The starting design was an 84-residue minibinder modelled against a DUF1877 family protein from Herbaspirillum huttiense, with its first strand lodged between two target strands.

Target sequence: MKDHEIPEGEIIESLKLEKSWEALHFLLSASTSEGEDAAQFLLSGKILEDVSEHVAIQQADAVSAFKIILENTSDVELAARFDPAKMDAAQIYPGNWNARGFSYLEEYLGPLRLFIGLHANKGNGILVVIA

Starting binder: QKILRFVVLLAKKAGDEIEVLEVRAIIRENDDGTISLFLRLKMKINGRPREFEFLMGAYPKSEKDDIKASLGPFVRVEDDDDDD

Binder Val7, Leu9 and Ala11 formed backbone hydrogen bonds with target Leu17, Leu15 and Glu13. On the other side, binder Phe6, Val8, Leu10 and Lys12 paired with target Ala131, Val129, Leu127 and Gly125. The binder's Leu9 side chain sat among target Leu15, Leu17, Phe115, Ile126 and Val128, while its N-terminal loop and its second and fourth strands added contacts around this central pairing. All structures and binding outcomes described here were computed, not measured.

## Mutant 1

Ile3Pro/Leu55Phe/Met56Leu left predicted binding about the same, and the start remained the working design. In the binder's opening loop, proline replaced a backbone hydrogen bond to target Tyr93 with packing. On the fourth strand, Phe55 kept the backbone bond to target Lys16, but Leu56 gave up methionine's packing against that lysine.

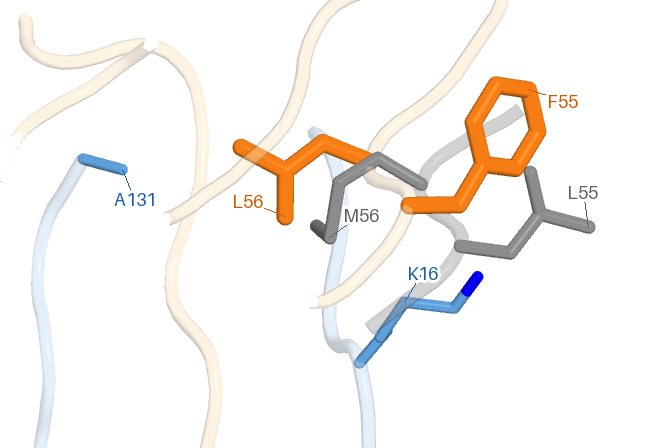
Leu55Phe and Met56Leu near target Lys16 and Ala131, with old side chains gray, new ones orange and target residues blue. In every panel, a dashed line is a polar contact in that particular model; the text counts only contacts that most of the models share.

## Mutant 2

Lys2Arg was computed to be neutral and was not kept. The loop lysine had no stable contact, and arginine, with the same charge, only grazed target Tyr93.

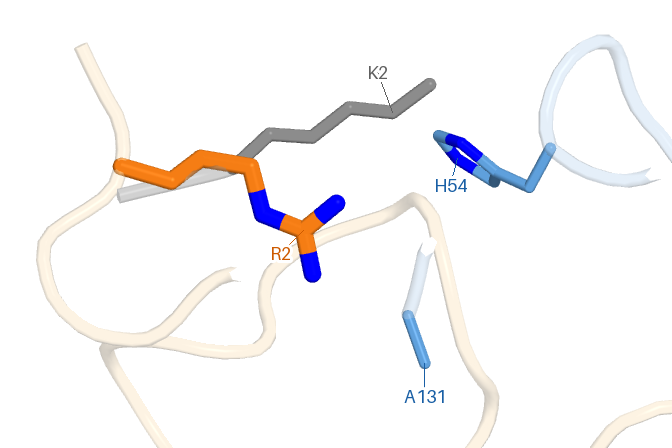
Lys2Arg with target His54 and Ala131, the old binder superimposed on the new pose.

## Mutant 3

Leu4Pro/Leu9Met/Ile18Leu made little difference to expected affinity and was set aside. Binder Pro4 gained packing against target Trp21 and Ile130, and Met9, flexible and nonpolar, met the same five residues as leucine. However, binder position 18 lost target Leu127, and hydrogen bonds to target Tyr93 and Gln59 disappeared. Gains and losses may have cancelled.

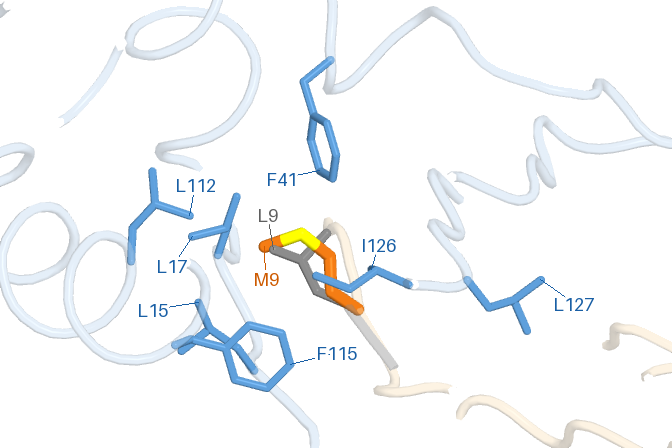
Leu9Met among target Leu15, Leu17, Phe115 and Ile126.

## Mutant 4

Leu4Asp/Phe6Trp/Leu9His was predicted to weaken binding greatly and was discarded. No reliable complex emerged, so the new contacts were unknown. Binder Leu9 had occupied a hydrophobic pocket that polar histidine probably suited poorly, although the new loop charge or the larger ring at position 6 could also have contributed.

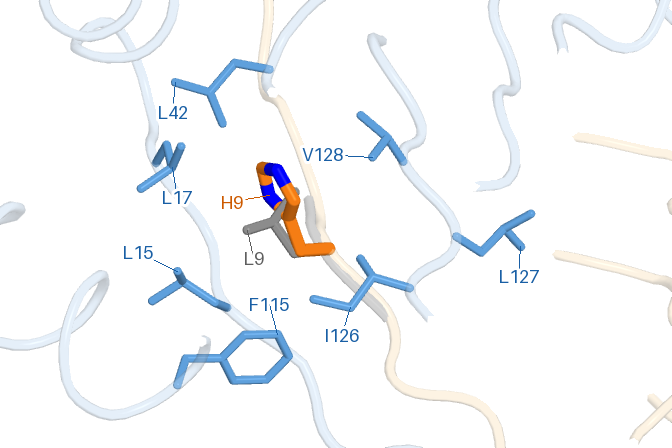
Leu9His with target Leu15, Leu17, Phe115 and Val128.

## Mutant 5

Ile3Phe was level with the working design by the score and was not adopted. This loop position lost its backbone hydrogen bond to target Tyr93 and retained only a glancing contact, suggesting that the bond was dispensable.

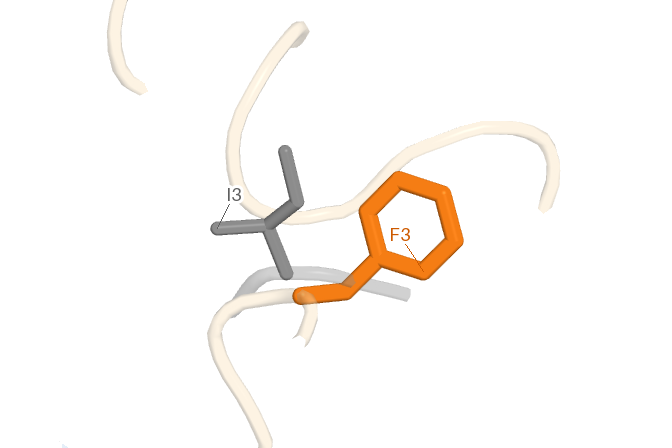
Ile3Phe, with no target residue near enough to draw.

## Mutant 6

Phe6Ile/Ala11Asn/Phe54Tyr was expected to reduce affinity and was dropped. The original residues had rested against target Glu18, His119 and Ser14, respectively. Asparagine may have fitted badly where a small alanine had sat in the paired strand, but the mutant could not be placed reliably, and no single mutation could be blamed.

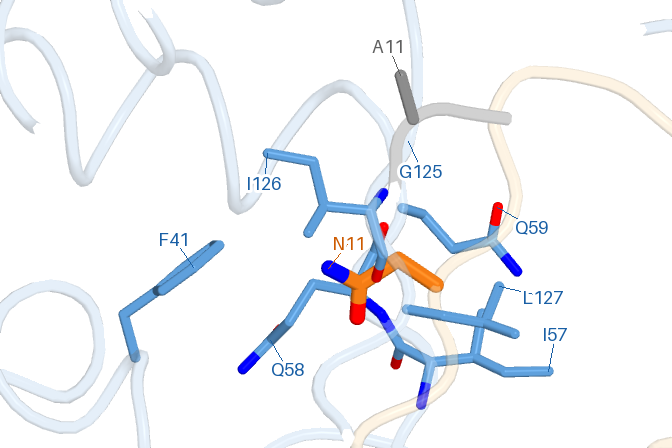
Ala11Asn overlaid on the earlier design's pose, with target Phe41, Ile57, Gly125 and Ile126.

## Mutant 7

With Val8Trp, predicted binding hardly moved, and valine stayed. Tryptophan preserved the backbone pairing with target Val129 and added packing against target Lys16, while binder Leu55 lost its hydrogen bond to that lysine. The position apparently had room for bulk without profiting from it.

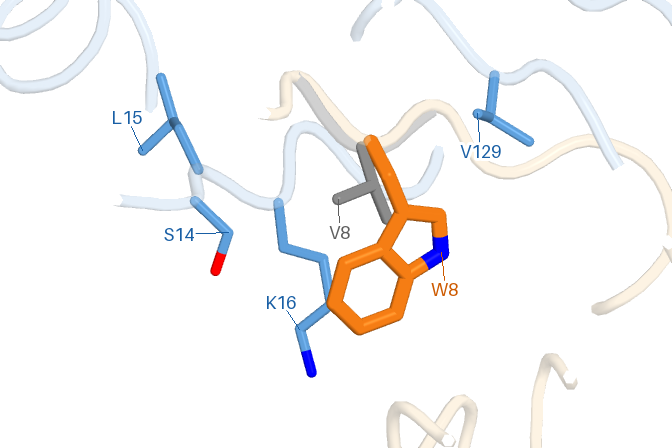
Val8Trp beside target Ser14, Leu15, Lys16 and Val129.

## Mutant 8

Val20Phe brought no clear computed change and was not retained. On the binder's second strand, valine had touched target Leu48, Val51 and Val55, whereas the larger ring engaged only Val55. A new contact between binder Met43 and target Leu127 may have compensated.

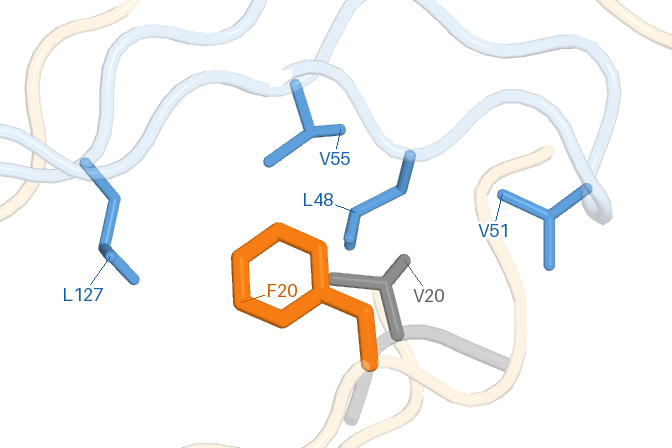
Val20Phe with target Leu48, Val51, Val55 and Leu127.

## Mutant 9

Expected affinity was essentially unchanged by Leu4Val, so the working design stood. Both side chains merely brushed target Tyr93 and Ala131, leaving little packing for the shorter one to lose.

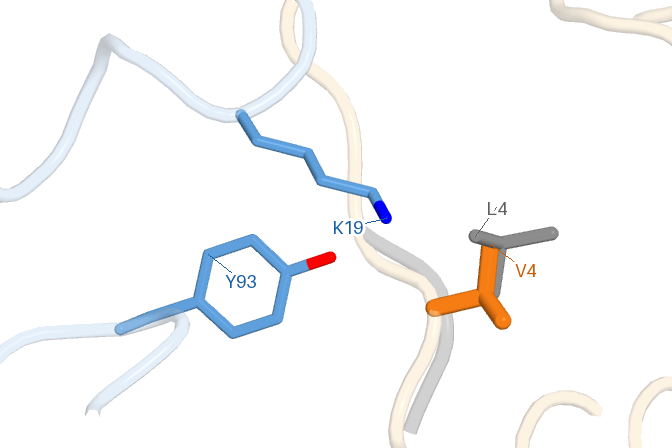
Leu4Val near target Lys19 and Tyr93.

## Mutant 10

Ile3Val/Leu9Asn/Arg50Phe was computed to be highly unfavorable and was rejected. The model gave no trustworthy arrangement of the two chains. A polar amide in the nonpolar pocket around binder position 9 was a plausible cause, since position 3 had tolerated other changes. Replacing binder Arg50, which had lain against target Pro7, could also have mattered.

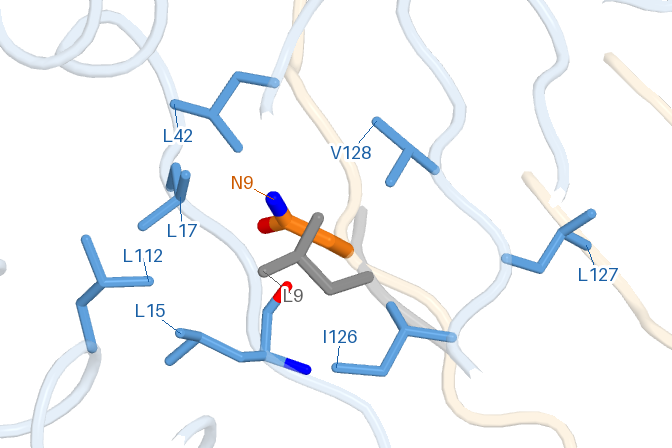
Leu9Asn with target Leu15, Leu17, Ile126 and Val128.

## Mutant 11

Leu9Asp/Leu10Asn/Phe54Leu was far inferior by the score and was also dropped. Again the binder's placement was uncertain. Two central leucines had gone, one from the pocket and one from against target Ile12, Ser14 and Leu127. Burying a carboxylate among nonpolar groups is costly, which made binder Asp9 a likely contributor, though its effect was not isolated.

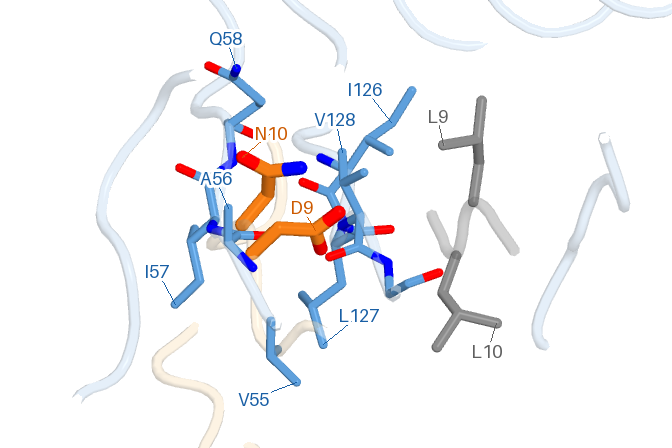
Leu9Asp and Leu10Asn overlaid on the earlier design's pose, with target Val55, Ile57 and Ile126 through Val129.

## Mutant 12

Val7Ala was predicted to strengthen binding greatly, and it became the working design. Valine had packed against target Leu17, Trp21 and Ile130. Alanine packed only against Trp21, but its backbone now bonded to target Glu18 as well as Leu17. Binder Arg5 also gained a backbone hydrogen bond to target Trp21, although that bond had appeared in neutral mutants too. The smaller side chain probably let the strands pair more closely, outweighing the lost packing.

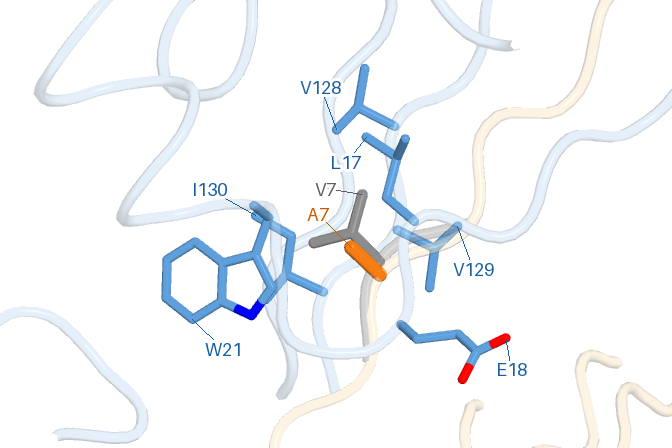
Val7Ala among target Leu17, Glu18, Trp21 and Ile130.

## Mutant 13

Added to Val7Ala, Leu9Met/Lys12Phe/Phe74Asn was expected to enhance affinity, and all three mutations were carried forward. Binder Met9 kept leucine's pocket contacts. Binder Lys12 had touched only target Gly125 in the working design, and phenylalanine extended this to the nonpolar Ile57 and Ile126. In a binder loop, Asn74 exchanged packing against target Glu53 and Ala131 for hydrogen bonds to Ser52 and Glu53. Either of these better chemical matches could explain the gain, but neither was tested alone.

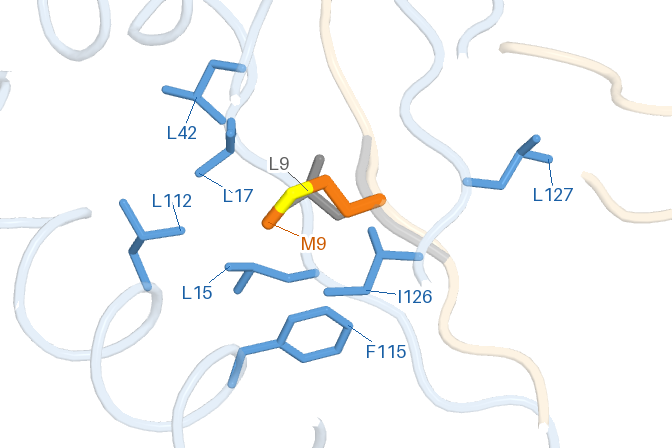
Leu9Met surrounded by target Leu15, Leu17, Leu112, Phe115 and Ile126.

## Mutant 14

Leu10Met/Gly15Asp/Ser70Ala roughly tied with the new working design by the score and was not kept. Binder Met10 preserved the packing against target Ile12 and the backbone bond to Leu127, as suits a conservative swap. The other two positions made no lasting target contact before or after.

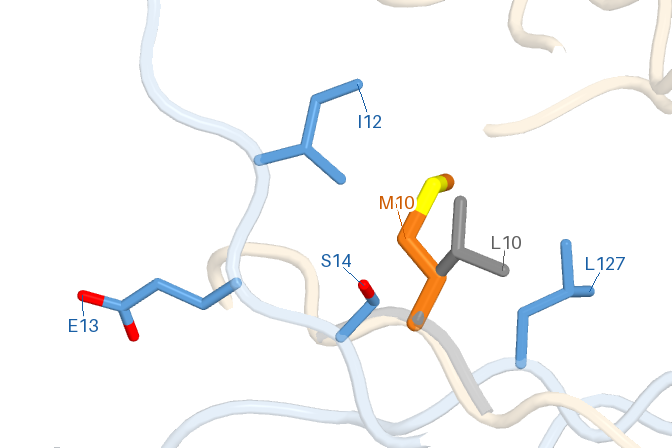
Leu10Met beside target Ile12, Glu13, Ser14 and Leu127.

## Mutant 15

Glu51Gln had no appreciable effect on predicted binding and was left out. Neither residue engaged the target from this fourth-strand position, so the charge seemed unimportant to the interface.

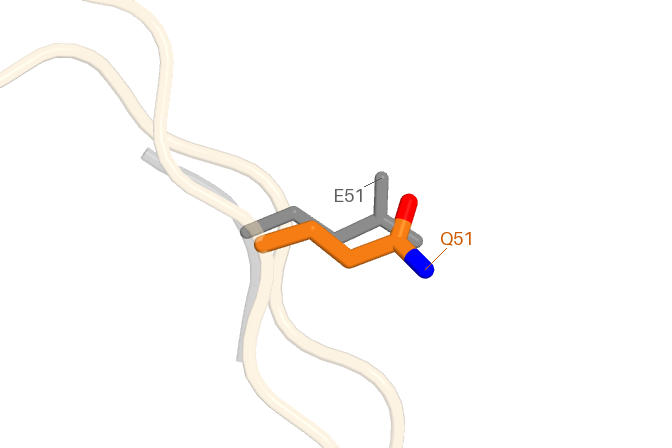
Glu51Gln, with no target residue within drawing range.

## Mutant 16

A large reduction in affinity was expected for Lys2Leu/Met9Pro/Leu55Phe, which was rejected. Binder Lys2 had by now formed a salt bridge with target Glu53, and leucine lost it. Binder Pro9 retained a backbone bond to target Leu15 but no longer reached Ile126 or Val128. Proline lacks an amide hydrogen and fits strands poorly, so it may also have strained the pairing. Binder Phe55 kept its bond to target Lys16, making the other two mutations likelier causes.

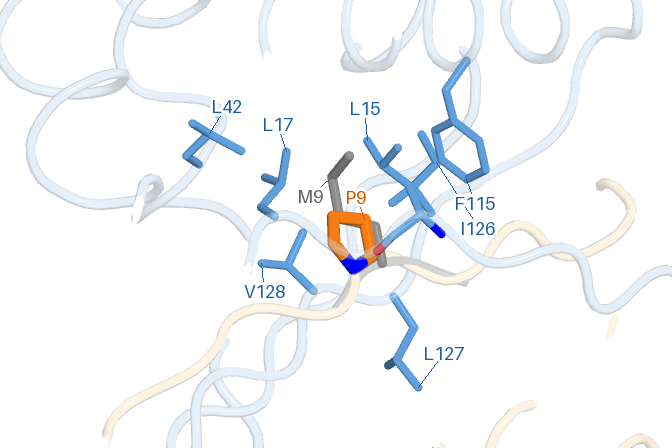
Met9Pro with target Leu15, Leu17, Phe115, Ile126 and Val128.

## Mutant 17

Ala7Trp was predicted to weaken binding sharply, so alanine stayed. The indole reached target Leu17, Trp21, Leu42, Leu43, Val128 and Ile130, yet the backbone bonds to target Leu17 and Glu18 vanished, as did the binder's salt bridge to target Glu53. Bulk here appeared to pry the strands apart, consistent with alanine's advantage over valine.

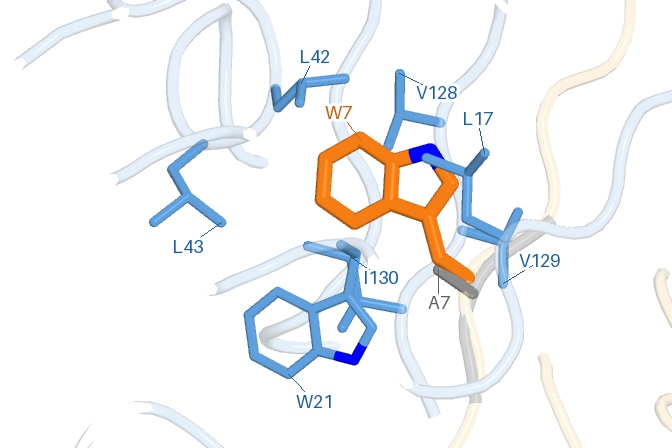
Ala7Trp among target Leu17, Trp21, Leu42, Leu43 and Ile130.

## Mutant 18

Val8Ile/Phe12Ala/Asn74Asp was computed to be strongly unfavorable and was not adopted. Binder Ile8 added packing against target Ser14 and Val129. Binder Ala12, however, kept only its backbone bond, losing the ring's contacts with target Ile57, Gly125 and Ile126. Binder Asp74 lost the hydrogen bonds to target Ser52 and Glu53, perhaps repelled by the glutamate. These losses probably drove the result, in unknown proportions.

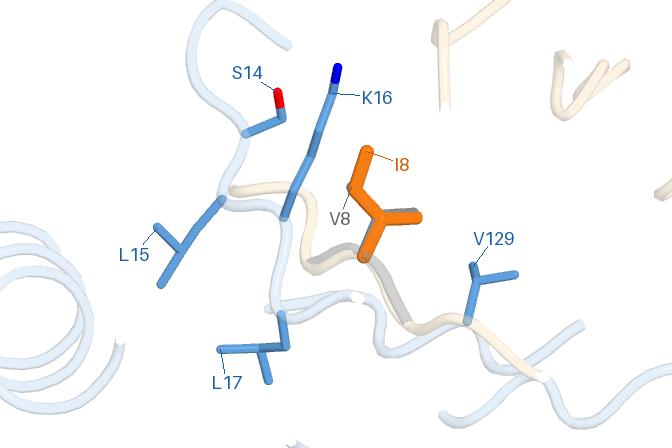
Val8Ile near target Ser14, Lys16 and Val129.

## The final design and the target's preferences

The best design was mutant 13, which carried Val7Ala/Leu9Met/Lys12Phe/Phe74Asn and was far superior to the start by the score. Its interface was modelled with confidence.

Final binder: QKILRFAVMLAFKAGDEIEVLEVRAIIRENDDGTISLFLRLKMKINGRPREFEFLMGAYPKSEKDDIKASLGPNVRVEDDDDDD

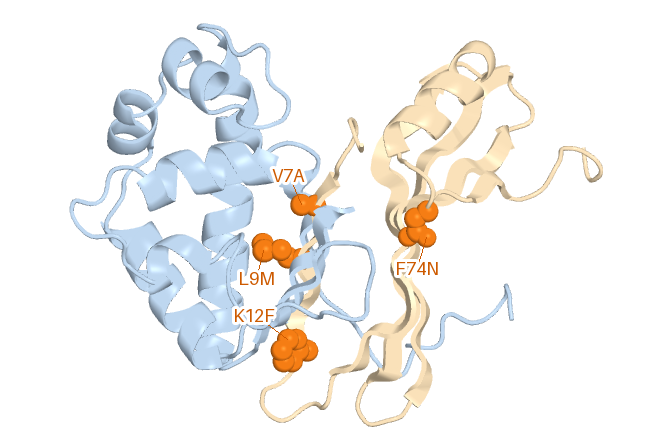
The final complex, with the target pale blue, the binder pale orange and side chains that differ from the start as orange spheres.

The predictions favored a binder whose residues 6 to 12 paired with target strands on both sides. The clearest preference was for a small side chain at binder position 7, where alanine beside target Trp21 outperformed both valine and tryptophan. Position 9 suited leucine or methionine in the pocket lined by target Leu15, Leu17, Phe115, Ile126 and Val128. Position 10 accepted the same two residues, and position 8 tolerated bulk. On evidence from combined mutations only, the predictions also favored phenylalanine at 12 against target Ile57 and Ile126, a neutral hydrogen-bonding residue at 74 near target Ser52 and Glu53, and keeping binder Lys2 and Ala11.

The changes to avoid were bulk at position 7 and, judging from combined mutants, polar residues, charge or proline at 9. Extra side-chain packing was not predicted to pay when it cost the central strand its backbone hydrogen bonds.